# Recognition of an anti-sigma factor antagonist by a minibinder

The surface that this 82-residue minibinder covered on its target, an anti-sigma factor antagonist, had two main parts. On one side, acidic loop residues lay beside an exposed methionine and leucine, facing the binder's first helix. On the other, helices formed a hydrophobic patch edged by arginines, facing its second helix. Between them, a binder strand made a hydrogen bond to the target backbone.

Target sequence: MSADEFPFWLRTRSVGGTIIIELHGELDMLAHRELGPRVHALIGLAAADVVLDLRAVTFLDAGGIRLLLAVREHVAQRGGVLRLIRGTPRVSHILRIVRLDNSFTVLDTLPRALAEGPAVADDRRTPT

Starting binder sequence: MKGASPAFRRRFERYKRRFEKAGYRVVAEEYDLHPKIKAALHLVKEGEPKPLTLYFILFEDGEPIVEDDDTKPEDREAFLNA

Backbone model:
Amino acid sequence: MSADEFPFWLRTRSVGGTIIIELHGELDMLAHRELGPRVHALIGLAAADVVLDLRAVTFLDAGGIRLLLAVREHVAQRGGVLRLIRGTPRVSHILRIVRLDNSFTVLDTLPRALAEGPAVADDRRTPT
Amino acid sequence: MKGASPAFRRRFERYKRRFEKAGYRVVAEEYDLHPKIKAALHLVKEGEPKPLTLYFILFEDGEPIVEDDDTKPEDREAFLNA
């Protein structure tokens, strides 16, 4: 990993059969191209449901929308259930504009059972 | 980019720089294509047979919504009408 900080990254953890993927930063066209393979690999390892946590997303455009749709399709292909943790008002508004606010199961908060499990499977790192 | 805020202009330049770092080359820039489409970037990357065009659409908060040639027409229309 280079010493430079990326404007987008992800962090993952598992609780029971659910994989929680926290998306961070600016989900733009480049994020879609660079994070996509990592997210799909994580989904490929999951035996159950996926949660995408959008609370740390600071910018979303068509690229970010494509990432979300690709994840939904992949989870559906594996027979799982995808849930989103609601992000900022801007993120929610963009999803409504493209008529995707009803295309996802959206939660206002992360359920407590998923927040406190044995989820420290990945290391979050910021280069120093 | 007539009517674009400083924040919009900074996002545009930032997008361009980030794609260049990712190995794309900007082969053309267009401006003021539509009252809401303030700019377009035409990009190529060695090893990718299809050029990439990014459109920067003015959004209500002064920052862009960015789309490309693969954006569905209904989504593009929704962004332009927001």

All structures and binding outcomes described here were computed by a predictive model, not measured. Each design was made from, and compared with, the best one so far, called the baseline.

## Design 1: R14->Y + D75->W

In the binder's first helix, R14 formed a salt bridge with target E26, while D75 in the second helix lay against target V98. With R14->Y + D75->W, predicted binding was far tighter than at the start, and both edits were carried forward.

Y14 rested against target E26 and hydrogen-bonded to it. W75 spread across target I65, R66, L69, V98 and L100. Replacing a carboxylate with a broad indole on this largely nonpolar patch plausibly helped, although the effects of the two edits were not separated.

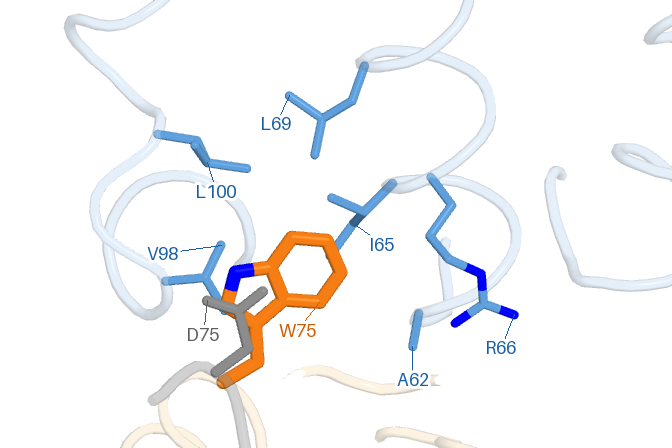
D75->W beside target I65, R66, L69, V98 and L100, with the old side chain in gray, the new one in orange and target residues in blue. Here and below, any dashes link polar atoms that lie close in one sampled model; only those that persist from model to model count as bonds in the text.

## Design 2: F19->Y

F19, in the binder's first helix, contacted target M29 and L30. With F19->Y, the binder's modelled hold on the target tightened, and this design became the baseline.

Y19 kept both nonpolar contacts and added a hydrogen bond to target D28. The gain probably came from the hydroxyl, which let one side chain serve both the hydrophobic pair and the acid next to it.

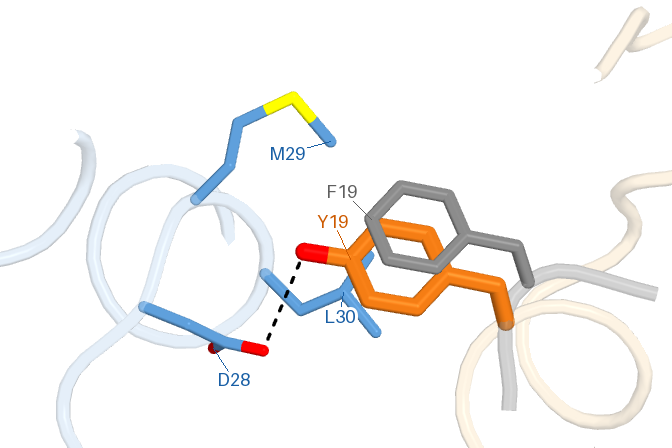
F19->Y with target D28, M29 and L30.

## Design 3: V66->W

V66, on the binder's fourth strand, touched target F59 and D61 and shared a backbone hydrogen bond with target A62. From what the model said, V66->W likely diminished binding greatly, and it was discarded.

W66 retained those contacts, but binder R11 lost target F59, and binder Y15 lost its hydrogen bond to target D61. The bulky ring may have displaced its neighbors, and valine is also the more natural strand former.

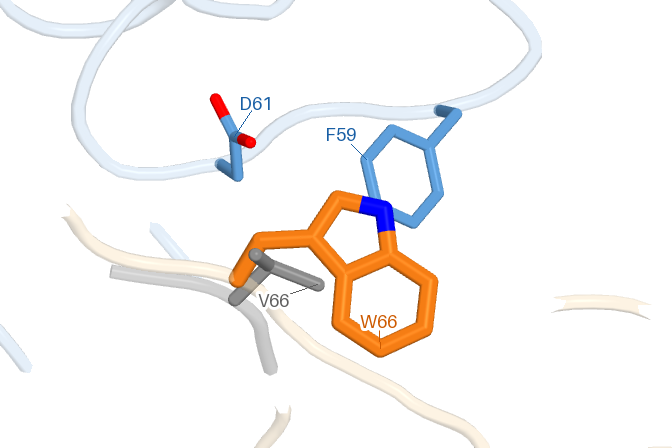
V66->W with target F59 and D61.

## Design 4: D68->Y + W75->L

Binder D68, on the fourth strand, paired with target R66, and W75 covered the hydrophobic patch. The D68->Y + W75->L variant was predicted to leave the binder less able to bind, so the baseline stood.

Y68 gave up the salt bridge, lying instead against target M29, D61, A62 and G63, with hydrogen bonds to D61 and the M29 backbone. L75 reached only target I65 and V98. Reduced coverage of the patch was a plausible cost, though either edit could have contributed.

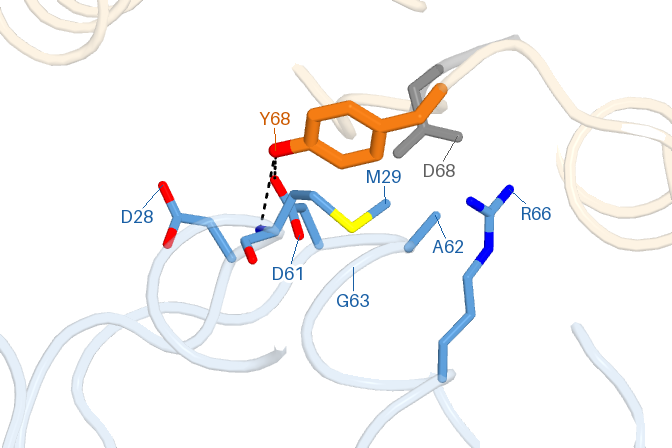
D68->Y with target M29, D61, A62, G63 and R66.

## Design 5: Y19->P + T71->I

Binder Y19 engaged target D28, M29 and L30, whereas T71, in a binder loop, only grazed target A62 and R66. According to the prediction, Y19->P + T71->I bound far worse than the baseline, and neither edit was kept.

P19 made just a glancing contact with target L30, and I71 settled against target A62. Proline was the likelier cause, since it removed the ring and hydroxyl and lacks the backbone NH that supports a helix.

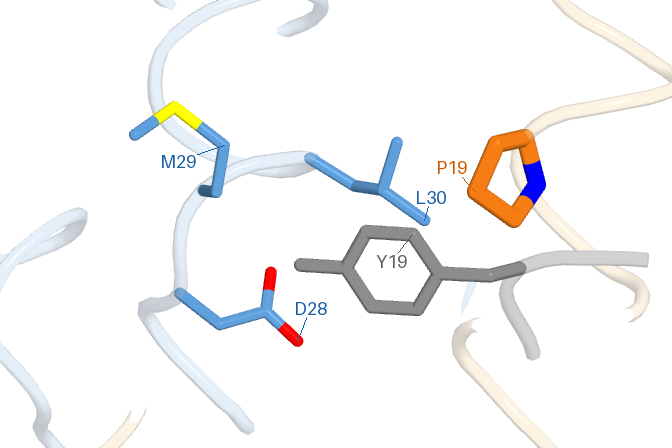
Y19->P with target D28, M29 and L30.

## Design 6: R18->E

From the first helix, binder R18 formed salt bridges with target E26 and D28, hydrogen-bonded to the E26 backbone and touched target F8 and L30. For R18->E, computed binding was looser than the baseline's, and arginine stayed.

E18 contacted only target P7. Reversing the charge removed the salt bridges and placed an acid near an acidic loop, which probably explained the loss.

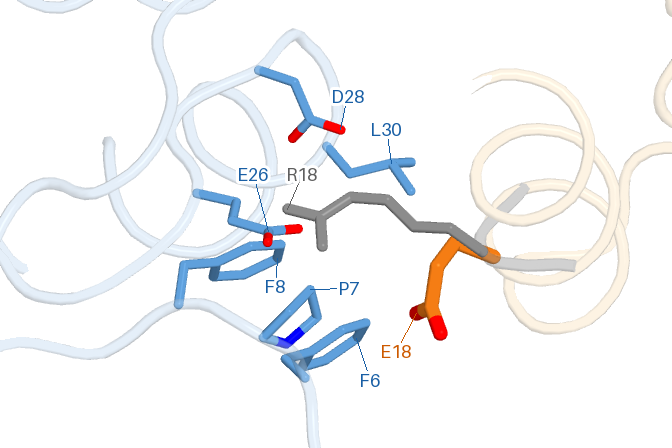
R18->E with target P7, F8, E26, D28 and L30.

## Design 7: R18->W + D68->E

Both binder residues made salt bridges, R18 with target E26 and D28, and D68 with target R66. With R18->W + D68->E, the predicted hold loosened greatly, and the pair was dropped.

W18 lay along target D4 through P7 and touched target P127, while binder Y19 lost its hydrogen bond to target D28. E68 kept target R66 and also paired with target R33. The damage therefore seemed to come from position 18, where added surface apparently could not replace charge complementarity.

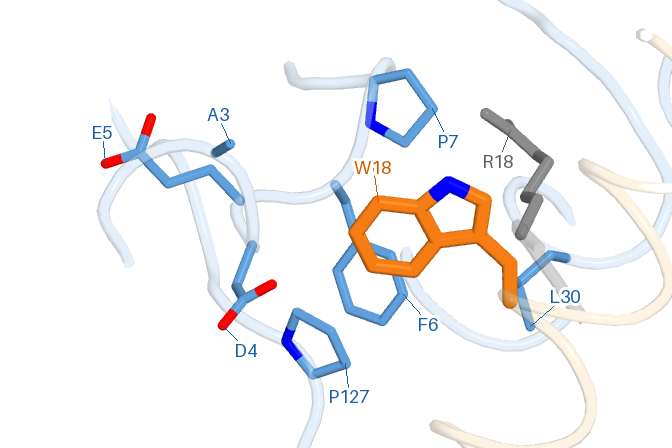
R18->W with target D4, E5, F6, P7 and P127.

## Design 8: Y14->M + Y19->L

Binder Y14 hydrogen-bonded to target E26, and Y19 did so to target D28 while covering M29 and L30. The model indicated that Y14->M + Y19->L likely diminished binding severely, leaving the baseline in place.

The variant could not be placed reliably on the target, so its contacts offered no explanation. Losing both aromatic hydrogen-bond donors may have undermined the docking of the first helix.

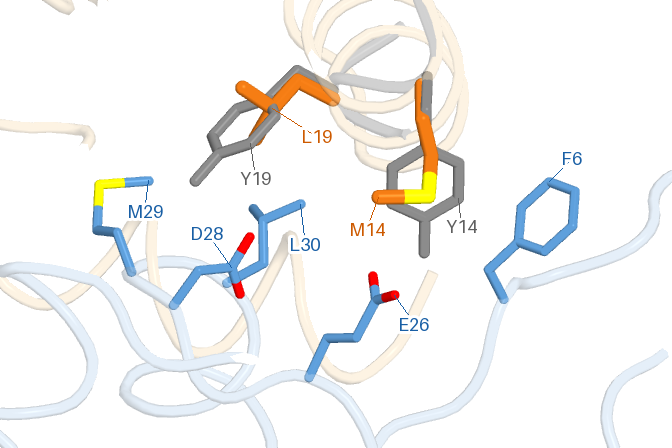
Y14->M + Y19->L, laid onto the baseline's pose, with target F6, E26, D28, M29 and L30.

## Design 9: R18->E + T71->A

Binder R18 bridged target E26 and D28, and the loop residue T71 brushed target A62 and R66. The R18->E + T71->A variant was expected to leave the binder far less able to bind, and it was set aside.

E18 again reached only target P7, A71 scarcely met target R66, and binder Y19 lost its bond to target D28. The drop exceeded that for R18->E alone, suggesting an added cost from alanine that its sparse contacts did not explain.

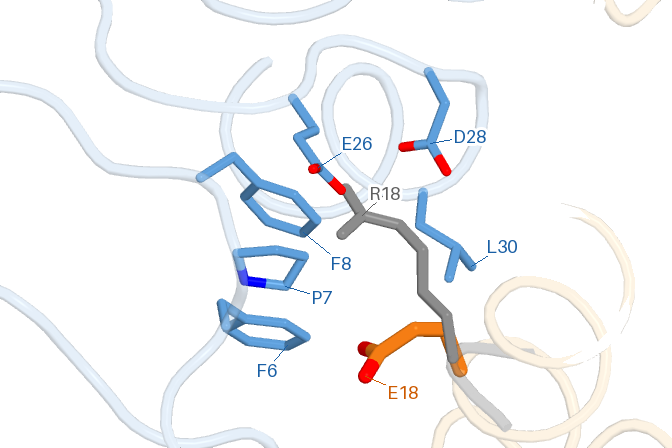
R18->E beside target P7, E26, D28 and L30.

## Design 10: Y14->L + E48->D

Binder Y14 leaned on target E26 and hydrogen-bonded to it, while E48, in a binder loop, paired with target R33. According to the prediction, Y14->L + E48->D bound better than the baseline, and both edits were adopted.

L14 hardly touched target E26, and D48 preserved the salt bridge. Binder Y15 gained contact with target D28, but the contacts gave no clear reason for the improvement. A polar bond from position 14 appeared dispensable, and leucine's preference for helices may have helped.

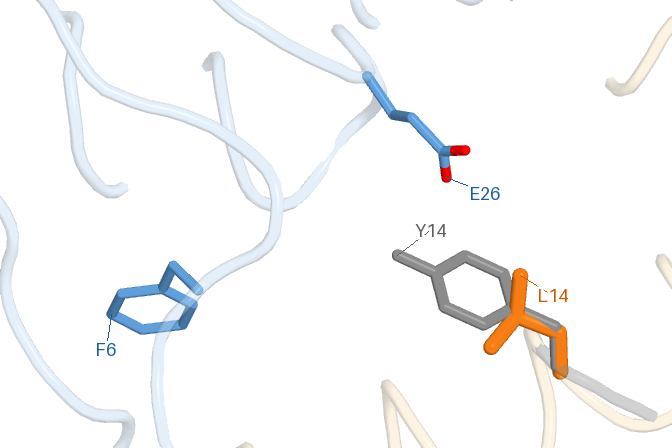
Y14->L with target F6 and E26.

## Design 11: Y19->F + W75->F

Binder Y19 hydrogen-bonded to target D28, and W75 spanned target I65, R66, L69, V98 and L100. For Y19->F + W75->F, modelled binding was looser than the baseline's, and neither edit survived.

F19 kept target M29 and L30 without the hydrogen bond, while F75 covered the patch but missed target R66. The first edit reversed the gain of design 2 and could have sufficed, leaving the cost of the smaller ring at 75 uncertain.

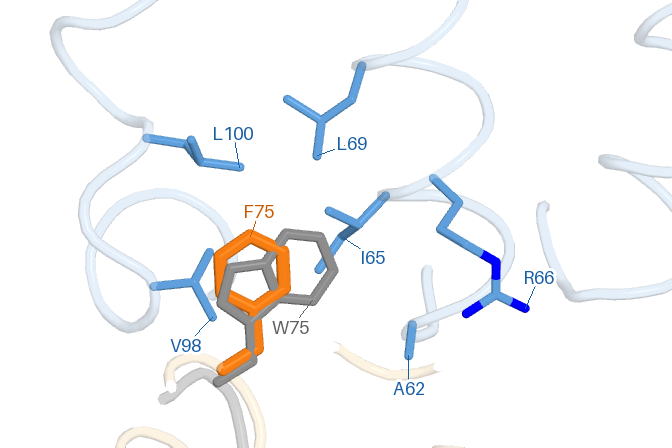
W75->F with target I65, R66, L69, V98 and L100.

## Design 12: F59->L + D68->Y

The binder's F59, in a loop, lay against target R90, H93 and I97, and its D68 paired with target R66. With F59->L + D68->Y, the computed hold was essentially unchanged, and the baseline was retained.

L59 touched only target I97. Y68 again exchanged the salt bridge for contacts with target M29 and D61 through G63, including hydrogen bonds. Gains and losses may have cancelled, or both edits may have mattered little.

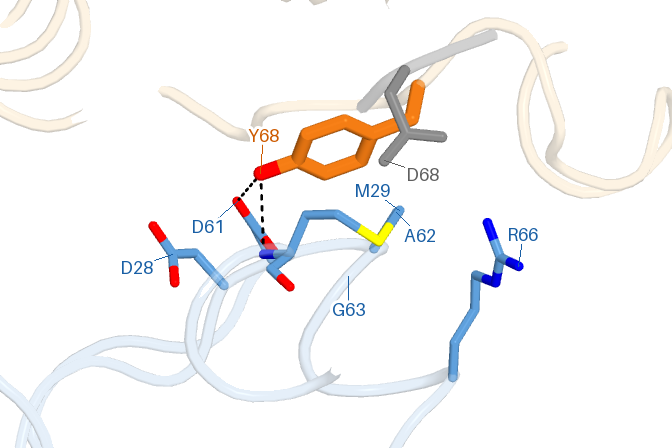
D68->Y beside target M29, D61, A62, G63 and R66.

## Design 13: E60->H + P64->V

In the loop before the binder's fourth strand, E60 hydrogen-bonded to target H93, and the P64 backbone to target R90. The model suggested that E60->H + P64->V likely diminished binding, so the pair was not kept.

Both hydrogen bonds persisted, with H60 also resting on target H93 and V64 on target F59. These contacts did not account for the decline. Possible causes were a more flexible loop without proline, or less negative charge near target R90.

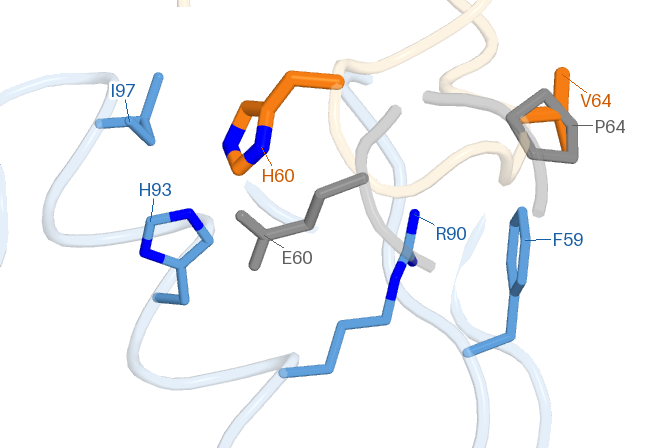
E60->H + P64->V with target F59, R90, H93 and I97.

## Design 14: A22->L + L52->F

Binder A22, in the first helix, touched target L30, and L52, on the third strand, touched target M29. The A22->L + L52->F variant was predicted to leave the binder less able to bind, and it was discarded.

Both larger residues kept their partners, and L22 added target F6. However, binder Y19 lost its hydrogen bond to target D28, and binder D48 its salt bridge to target R33. The extra bulk may have pushed these polar pairs apart.

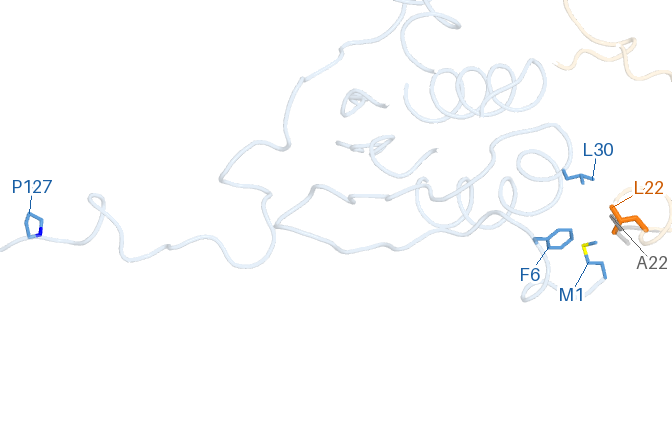
A22->L with target M1, F6, L30 and P127.

## Design 15: R18->E + F79->Y

Binder R18 paired with target E26 and D28, while F79, in the second helix, contacted target I97 and V98. According to the prediction, R18->E + F79->Y bound far worse than the baseline, which remained.

E18 retained only target P7, whereas Y79 kept both hydrophobic partners. Charge reversal probably carried much of the penalty. A hydroxyl in nonpolar surroundings may have added to it, but F79->Y was not tested alone.

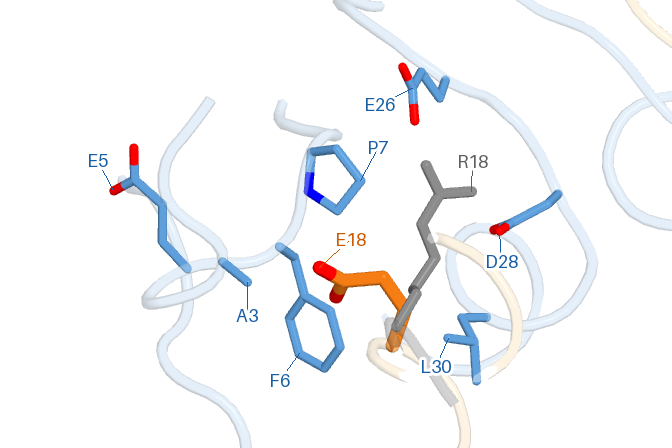
R18->E with target F6, P7, E26, D28 and L30.

## Design 16: W75->I

Binder W75 extended from the second helix over target I65, R66, L69, V98 and L100. For W75->I, predicted binding was looser than the baseline's, and tryptophan was retained.

I75 reached only target V98, and the bond from binder Y19 to target D28 also disappeared. This single edit suggested that hydrophobicity alone was insufficient here, and that the patch rewarded the reach of a large ring.

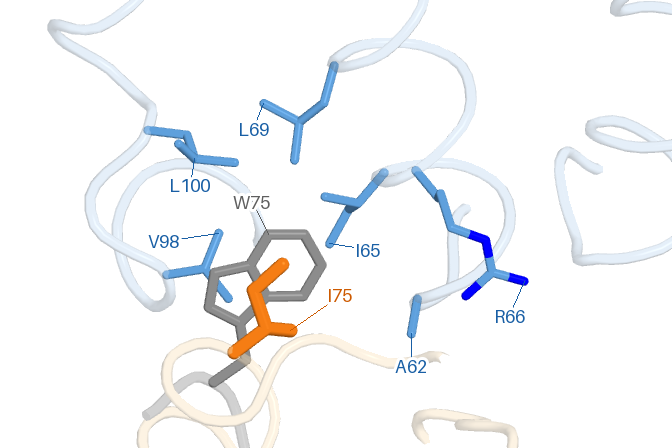
W75->I with target I65, R66, L69, V98 and L100.

## What the target asked of a binder

Design 10 was the best overall, with predicted binding far better than that of the starting binder. It carried R14->L + F19->Y + E48->D + D75->W.

Final binder sequence: MKGASPAFRRRFELYKRRYEKAGYRVVAEEYDLHPKIKAALHLVKEGDPKPLTLYFILFEDGEPIVEDDDTKPEWREAFLNA

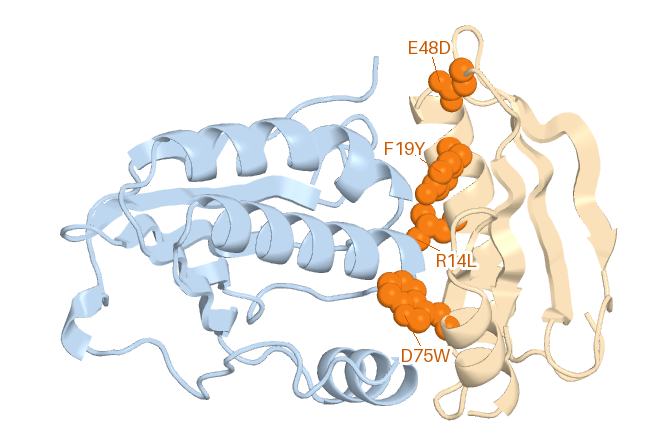
The final complex, with the target in pale blue, the binder in pale orange and the side chains that differ from the start as orange spheres.

At the target's acidic loop, the predictions favored arginine at binder position 18, pairing with target E26 and D28, and tyrosine at 19, bonding to D28 while covering M29 and L30. On the hydrophobic patch they favored tryptophan at binder position 75, with F79 nearby on target I97 and V98. Between these sites, valine was preferred to tryptophan at binder position 66. The binder's D48, D61 and D68 met target R33, R90 and R66, respectively, although the last pairing could be traded for other contacts in one design. Binder position 14 needed no polar bond.

The predictions disfavored an acid at binder position 18, bulk at 66 and a smaller aliphatic residue at 75. On the weaker evidence of paired edits, they also argued against tryptophan at 18, proline or leucine at 19, enlarging 22 and 52 together, and E60->H + P64->V. Added contact surface was generally a poor exchange when it cost the polar bonds of the binder's first helix.